# Shaping a minibinder against an SRPBCC family protein

The target was an SRPBCC family protein from Actinomycetota, and the sequence used may represent a single domain of it.

Target sequence: MPRFEDSAVSNAQVEEVWKLLYDPARFPEWWAGIETVEPEPGDEGHAARFTYYPSGYPDYPMPQLLETSRDNRRVVVSCLVSDLHFRWLLEPLASGDTRIRVEVDIPPEEAHRLATQKTVIRQSLAQLAALAAEAASDSGA

Starting design, a helical minibinder of 93 residues: MTRREFLEELLEAMRSGDERALDYFMEAMGYLSFVLAQEKGLPPEEAREFRDFLLERAEDLYERLRFESPEEINATIRRLVREAFEEWRRERR

Predicted complex (target, then binder):
Amino acid sequence: MPRFEDSAVSNAQVEEVWKLLYDPARFPEWWAGIETVEPEPGDEGHAARFTYYPSGYPDYPMPQLLETSRDNRRVVVSCLVSDLHFRWLLEPLASGDTRIRVEVDIPPEEAHRLATQKTVIRQSLAQLAALAAEAASDSGA
Amino acid sequence: MTRREFLEELLEAMRSGDERALDYFMEAMGYLSFVLAQEKGLPPEEAREFRDFLLERAEDLYERLRFESPEEINATIRRLVREAFEEWRRERR
């Protein structure tokens, strides 16, 4: 099974990064390749779904599953019927900065996506780290 | 919610006759049609045409499915999407 990890450090406290990471409505601001997000209705038991539309494909709804754990500082994003997983973890650093780590599992049937996903994740980490740092700086203004 | 939890909900909806089961099935078919279209390098217009072809047939496919476990749903849907793609290619000729 193809998989990879990547990481970045944000000059922001973990709480600032968390605000961007746990809320799918914020994903288009930093997750490369996500153009828009539609929140799903809360539940007939499930507040943990969302649909995104890929950049360049506005007619392609891509329903996703979301699991969050604030205590573990973890967000897992998965497709509905695939073993494609994005496992995001936040680690507060002694400096007050935050290390953002992501582990990506790609099912063998989707192995053709590996190179693209590495590029998307590298860009997304940089954007998330920068956005959180910008938000943290602006809170003093 | 995890993928496992979603697949268990799909199985429960199928067993109980919940109308949401077809919606979930069609969402999965749509997702996997995009994955296959990307694998085949289809331009956006052809990818959309294939998706529409697949989804027009989704209810008939759903009605004939016998679910056995969450683990088998993924493989079955991927097979159906690939079979539909080959049929779609033949009909375009």

The site spanned strands, loops and a short stretch of helix. Target Tyr57, Tyr60, Pro61 and Met62 offered an aromatic and nonpolar surface beside the acidic Asp59. Another target loop ran from hydrophobic Leu80 and Val81 to polar Ser82 and Asp83, while target Glu109, Glu110, His112 and Arg113 formed a patch rich in charge.

Every structure and binding outcome here came from computation rather than experiment. Each variant was made from the current lead, the best design up to that point, and compared with it.

## Helices 2 and 3 along the target's loops

The predicted interaction between the target and the Gln38Asn + Glu39Ile variant suffered. In helix 2 of the starting design, Gln38 hydrogen-bonded to target Tyr57 and Glu39 rested against target His112. The variant could not be placed reliably, so its contacts were unknown and neither substitution could be singled out. Both were dropped.

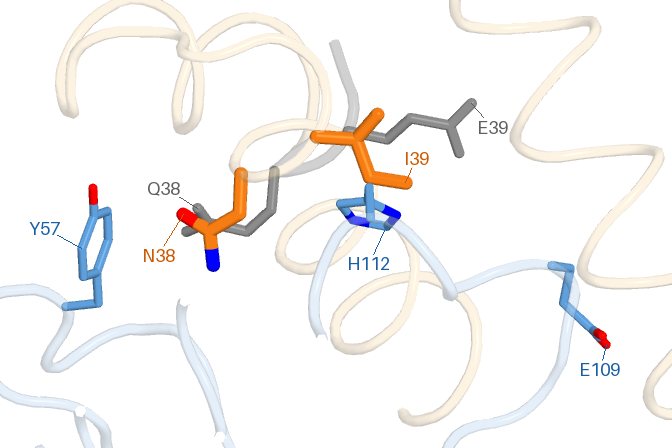
Gln38Asn + Glu39Ile, with old side chains in gray, new ones in orange, and target Tyr57, Glu109 and His112 in blue. The close-ups each come from a single predicted structure, whose polar contacts are dashed; the description keeps to bonds found in a majority of the models.

The Arg48Asn substitution was roughly neutral for predicted affinity. Arg48, in binder helix 3, had lain against target Asp59 and formed a salt bridge with it, whereas the shorter, uncharged asparagine only grazed target Tyr60. The salt bridge seemed dispensable in this design, but removing it earned nothing, and arginine stayed.

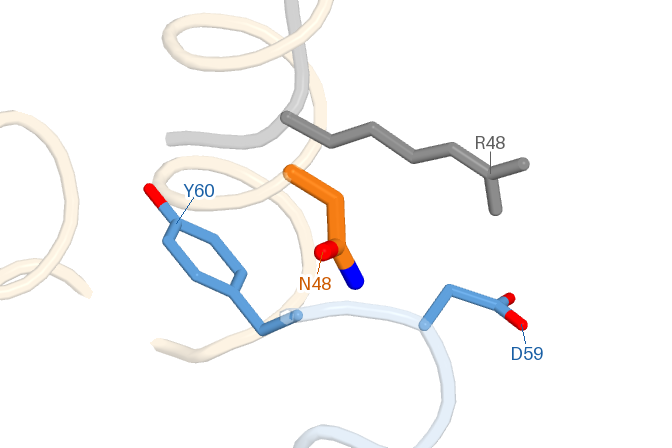
Arg48Asn beside target Asp59 and Tyr60.

Against the current lead, the Ala28Thr variant tied on predicted affinity and was not kept. Both side chains sat against target Val81 from helix 2, suggesting room for a small branched residue. Binder Arg3 also gained a hydrogen bond to the backbone of that valine, with no evident benefit.

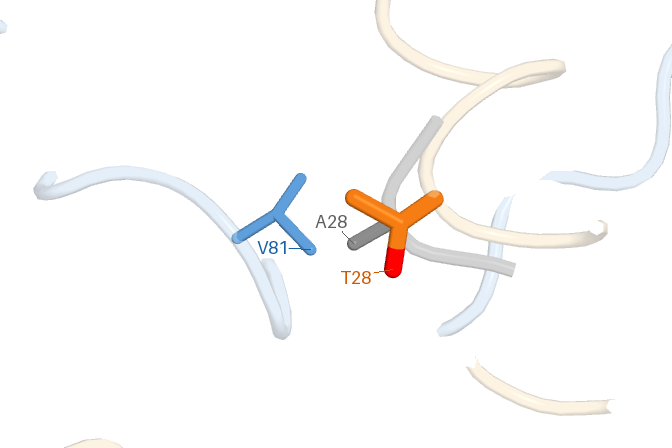
Ala28Thr beside target Val81.

## The amino terminus and the central helices

For the Phe6Pro + Gln38Arg variant, computed affinity declined steeply. Phe6, in binder helix 1, had covered target Leu65 and Leu80, and binder Gln38 had bonded to target Tyr57. No trustworthy pose emerged for the pair, which was discarded. Proline removes the aromatic surface and can disrupt a helix, a plausible cause, although the arginine may also have contributed.

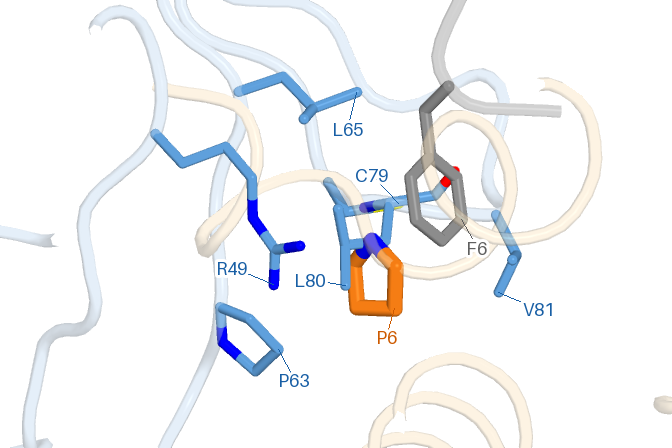
Phe6Pro, with the variant laid onto the earlier design's pose, near target Arg49, Leu65 and Leu80.

The modelled interaction between the target and the Arg48Gln variant was essentially unaffected. Glutamine gave up the salt bridge and only brushed target Asp59 and Tyr60. Other contacts were traded: binder Tyr31 gained target Val81, for example, while binder Phe6 lost target Leu65. Again the charge at position 48 appeared optional in the starting design, which remained the lead.

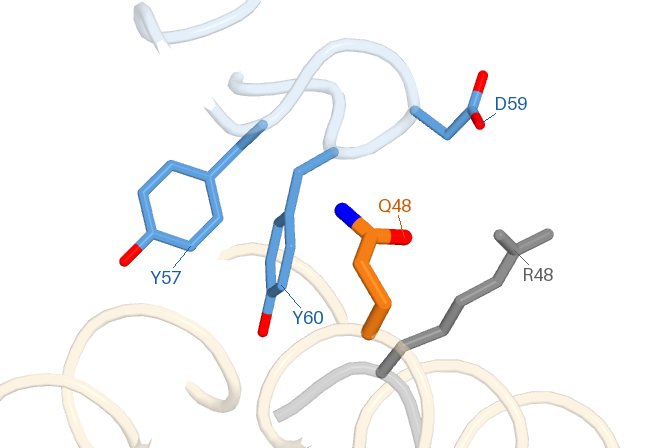
Arg48Gln with target Tyr57, Asp59 and Tyr60.

The Met1His + Gln38Trp substitutions were together about neutral for predicted affinity and were left behind. Binder Met1 had leaned on target His46 and Leu65, while histidine scarcely reached target His85. Tryptophan replaced the hydrogen bond to target Tyr57 with glancing contacts there and at target His112, Arg113 and Thr116. Its large ring apparently fitted without finding a pocket to fill.

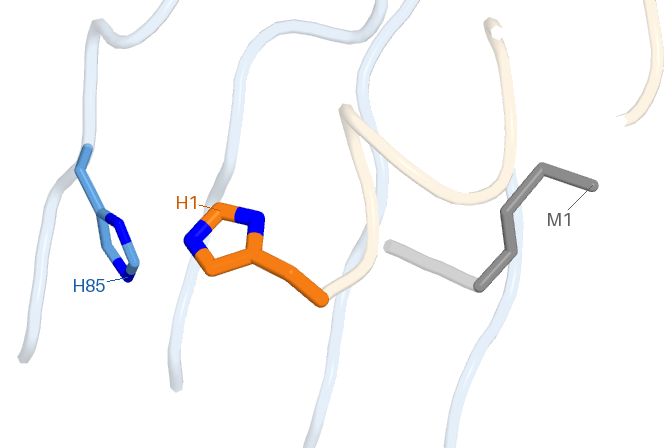
Met1His near target His85, with the old binder laid onto the new pose.

Against the current lead, the Glu9Ala + Tyr31Lys variant lost heavily on predicted affinity. Glu9, in binder helix 1, had hydrogen-bonded to target His46. Tyr31, in helix 2, had nestled against target Met62 and Cys79 while hydrogen-bonding to target Glu110 and Arg113. Lysine cannot reproduce that combination of flat ring and hydroxyl, which makes it the likelier culprit. However, the variant had no dependable pose, and the two effects were not separated.

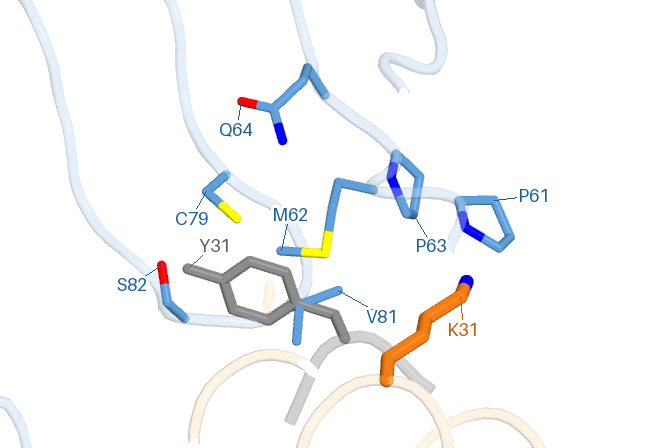
Tyr31Lys among target Met62, Cys79, Val81 and Ser82.

For the Arg51Asn variant, predicted affinity improved greatly, and it became the current lead. Arg51, in binder helix 3, had contacted target Tyr60 and hydrogen-bonded to the backbone of target Asp59. Asparagine kept only the Tyr60 contact.

The gains appeared in helix 2. Binder Tyr24 left target Arg49 to meet target Val81 and hydrogen-bond to the backbone of target Leu80. Binder Glu27 lost its salt bridge to target Arg49 and settled against target Pro61, while in helix 1, Phe6 let go of target Leu65. Shortening residue 51 may have let the binder seat itself better, since the local contacts alone did not explain the gain.

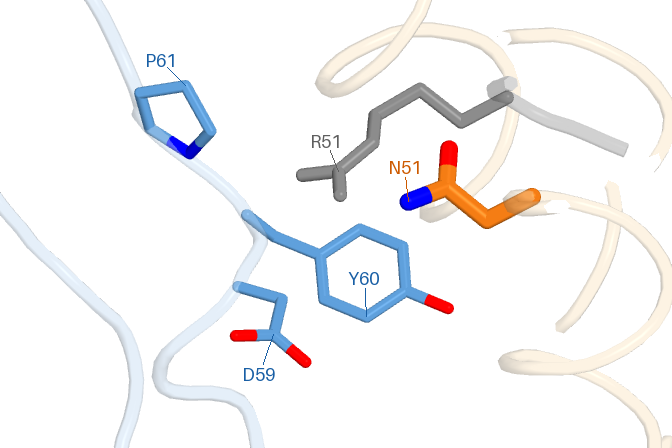
Arg51Asn with target Asp59, Tyr60 and Pro61.

The computed interaction between the target and the Gln38Glu variant was largely unaffected. In place of glutamine's hydrogen bond to target Tyr57, glutamate lay against target His112 and formed a salt bridge with target Arg113. One polar interaction seemed to have replaced another of similar worth, and glutamine was retained.

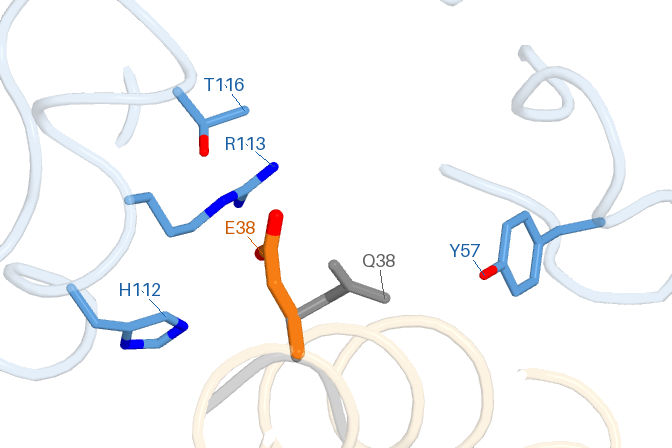
Gln38Glu with target Tyr57, His112 and Arg113.

## Around the target's Leu80 loop

The Met1Gly + Phe6Tyr substitutions reduced predicted affinity for the target and were not adopted. Glycine lost methionine's faint contacts with target Ala47 and Leu65. Tyrosine preserved the ring's packing against target Arg49 and Leu80 and added a hydrogen bond to that arginine, but binder Arg3 no longer packed against target Asp83. The new bond evidently did not offset the costs, whichever substitution caused them.

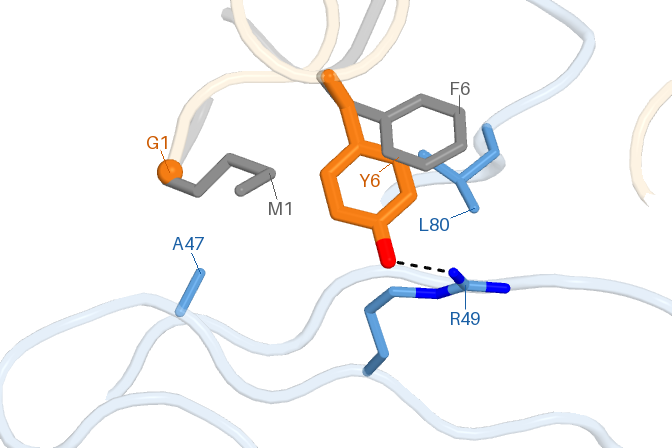
Met1Gly + Phe6Tyr with target Ala47, Arg49 and Leu80.

Against the current lead, the Leu32Pro variant lost by a wide margin on modelled affinity. Leucine had pressed against target Val81, whereas proline made no lasting contact. The pose shifted, pulling binder Tyr24 off target Leu80 and Val81, and new contacts from binder Met1 and Arg3 did not compensate. Proline lacks the backbone NH that a helix uses for hydrogen bonding, so it probably distorted helix 2 as well as removing a hydrophobic contact.

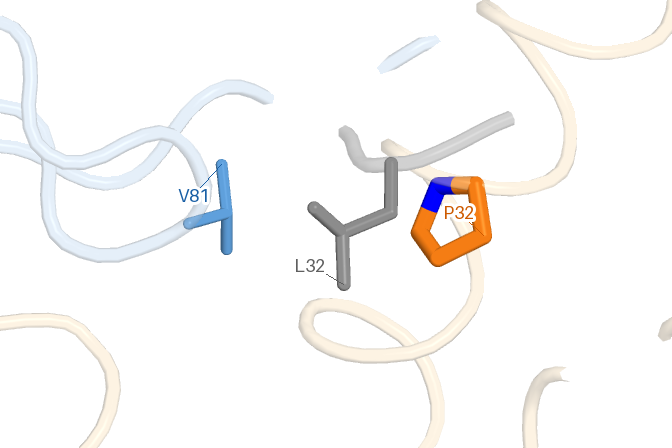
Leu32Pro beside target Val81.

For the Thr2Asn variant, predicted affinity held steady, and the lead was unchanged. Both residues merely skimmed target Leu65 from the binder's opening loop, as might be expected of a peripheral position. Binder Arg3 lost its packing against target Asp83 here too, so that loss alone need not be costly.

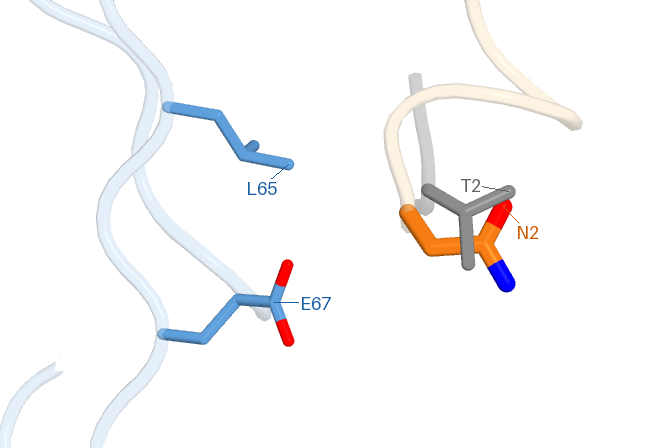
Thr2Asn near target Leu65 and Glu67.

The predicted interaction between the target and the Arg3Phe variant suffered badly. From helix 1, Arg3 had packed against target Leu80 and Asp83, formed a salt bridge with that aspartate and hydrogen-bonded to the backbone of target Ser82. With phenylalanine, the binder took a different pose, in which residue 3 made a backbone-to-backbone hydrogen bond with target Val81. Arginine's charge and hydrogen-bond donors had probably helped to orient the binder.

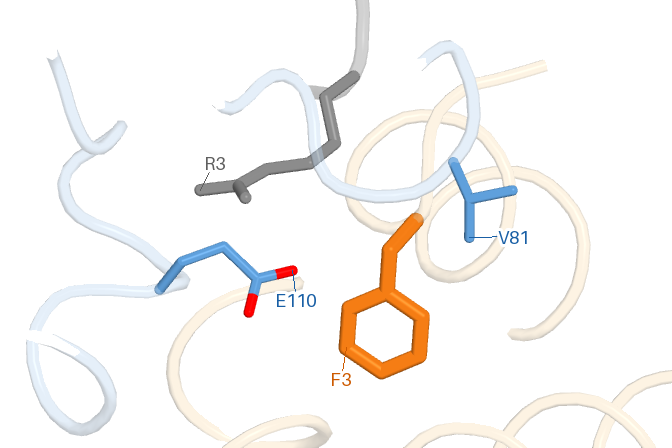
Arg3Phe with target Val81 and Glu110, with the old binder laid onto the new pose.

The Arg3Ile + Glu27Gln substitutions sharply reduced computed affinity for the target. Isoleucine lost arginine's polar bonds and made only slight contacts around target Leu65 and Leu80. At binder position 27, glutamine removed a negative charge close to target Glu40 but loosened the contact with target Pro61. Binder Tyr31 also stopped packing against target Glu110. The result fitted a need for Arg3, though position 27 may have shared the blame, and both original residues stayed.

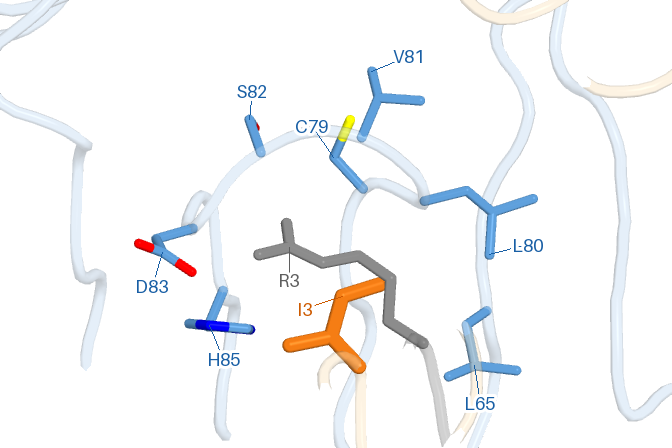
Arg3Ile with target Leu65, Leu80, Ser82 and Asp83.

## The target's Tyr60 loop and His112 patch

Against the current lead, the Met1Gly + Gly30Ile variant won on predicted affinity, and both substitutions were carried forward. Gly30, in binder helix 2, had hardly reached target Tyr60, whereas isoleucine packed against both Tyr60 and Pro61. Binder residue 1 remained in marginal contact with target Ala47 and Leu65, and the binder's own Ala47 lost its backbone hydrogen bond to target Tyr60. Filling a gap beside two rings with a nonpolar side chain was the likelier source of the gain, but Gly30Ile was never tested alone.

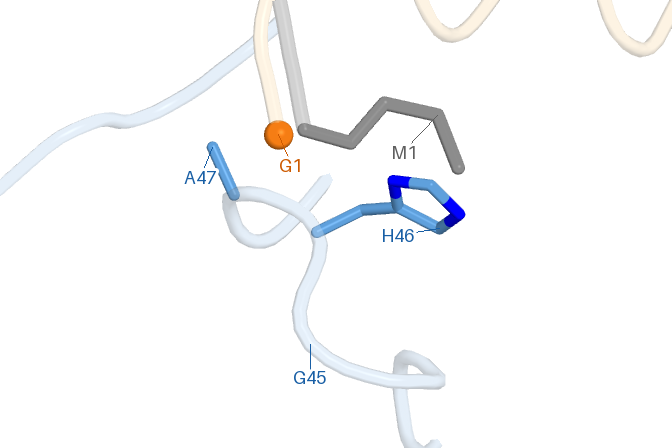
Met1Gly near target Gly45, His46 and Ala47.

For the Arg48Asn variant of this new lead, predicted affinity declined. Arginine had formed a salt bridge with target Asp59 and lain against target Tyr60, while asparagine offered only a hydrogen bond to that tyrosine. Binder Val35 also lost contact with target Arg113. The same substitution had been neutral in the starting design, so the intervening changes may have made the binder more reliant on Arg48, which was kept.

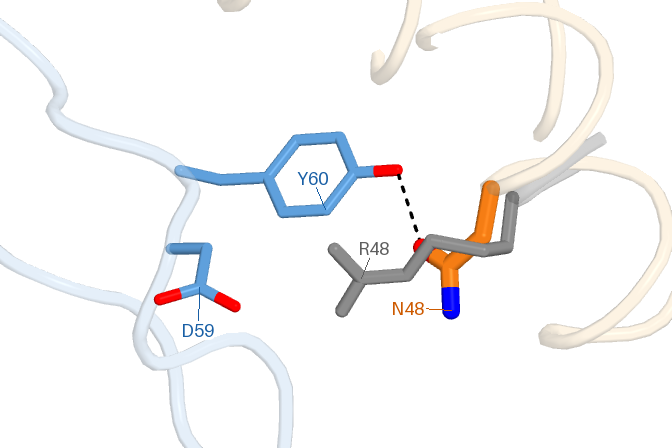
Arg48Asn with target Asp59 and Tyr60.

The modelled interaction between the target and the Gln38Glu + Glu39Lys variant was little changed, and the pair was not adopted. Binder Gln38 had only brushed target His112 and Arg113, whereas glutamate packed against the histidine and formed a salt bridge with the arginine. Binder residue 39 rested on target His112 with either charge. Competition from water may have limited the value of charge pairing here.

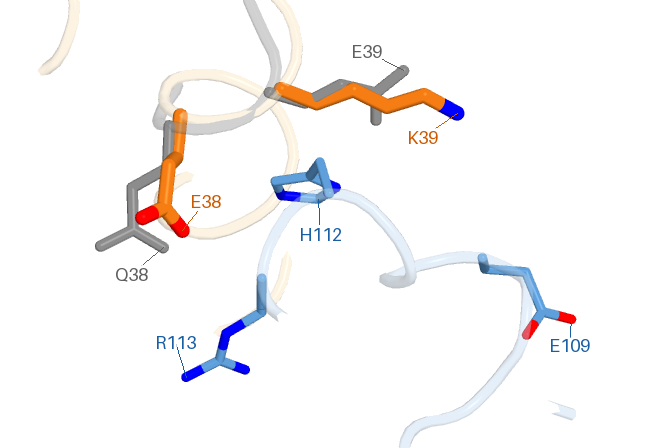
Gln38Glu + Glu39Lys with target Glu109, His112 and Arg113.

## The interface as a whole

The best design carried Met1Gly + Gly30Ile + Arg51Asn. Its predicted binding was far better than that of the starting design, and its interface was modelled with confidence.

Final sequence: GTRREFLEELLEAMRSGDERALDYFMEAMIYLSFVLAQEKGLPPEEAREFNDFLLERAEDLYERLRFESPEEINATIRRLVREAFEEWRRERR

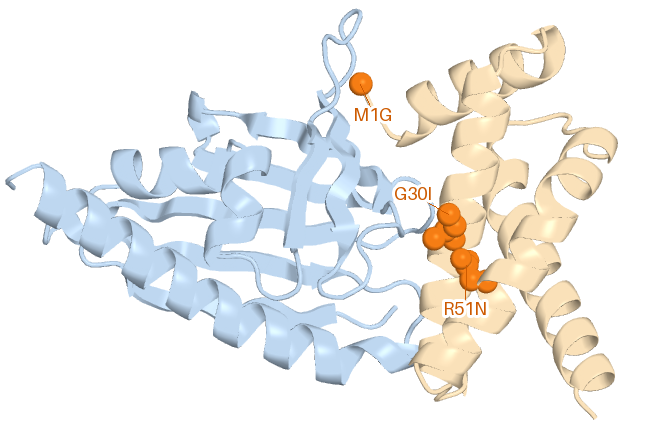
The final complex, with the target in pale blue, the binder in pale orange and the side chains that differ from the start as orange spheres.

The predictions favored a largely hydrophobic face on helix 2. Binder Tyr24, Ala28 and Leu32 gathered around target Val81, and binder Ile30 and Phe34 covered the target's Tyr60 loop. Binder Tyr31 combined ring packing with hydrogen bonds to target Ser82, Glu110 and Arg113. From helix 4, Asn74 bonded to the backbone of the target's Leu80 loop and Arg78 paired with target Glu110. The case for Tyr24, Phe34, Asn74 and Arg78 rested on contacts alone, as none was substituted.

Around that face, the predictions favored arginine at binder position 3 for target Asp83, phenylalanine at 6 for target Arg49 and Leu80, and a compact asparagine at 51 beside target Tyr60. With the other changes in place, they also favored arginine at 48 for target Asp59. Binder positions 2, 28 and 38 tolerated some changes without reward. The choices to avoid, by these predictions, were proline within the interface helices, a nonpolar residue in place of Arg3 and, probably, the loss of the Tyr31 ring.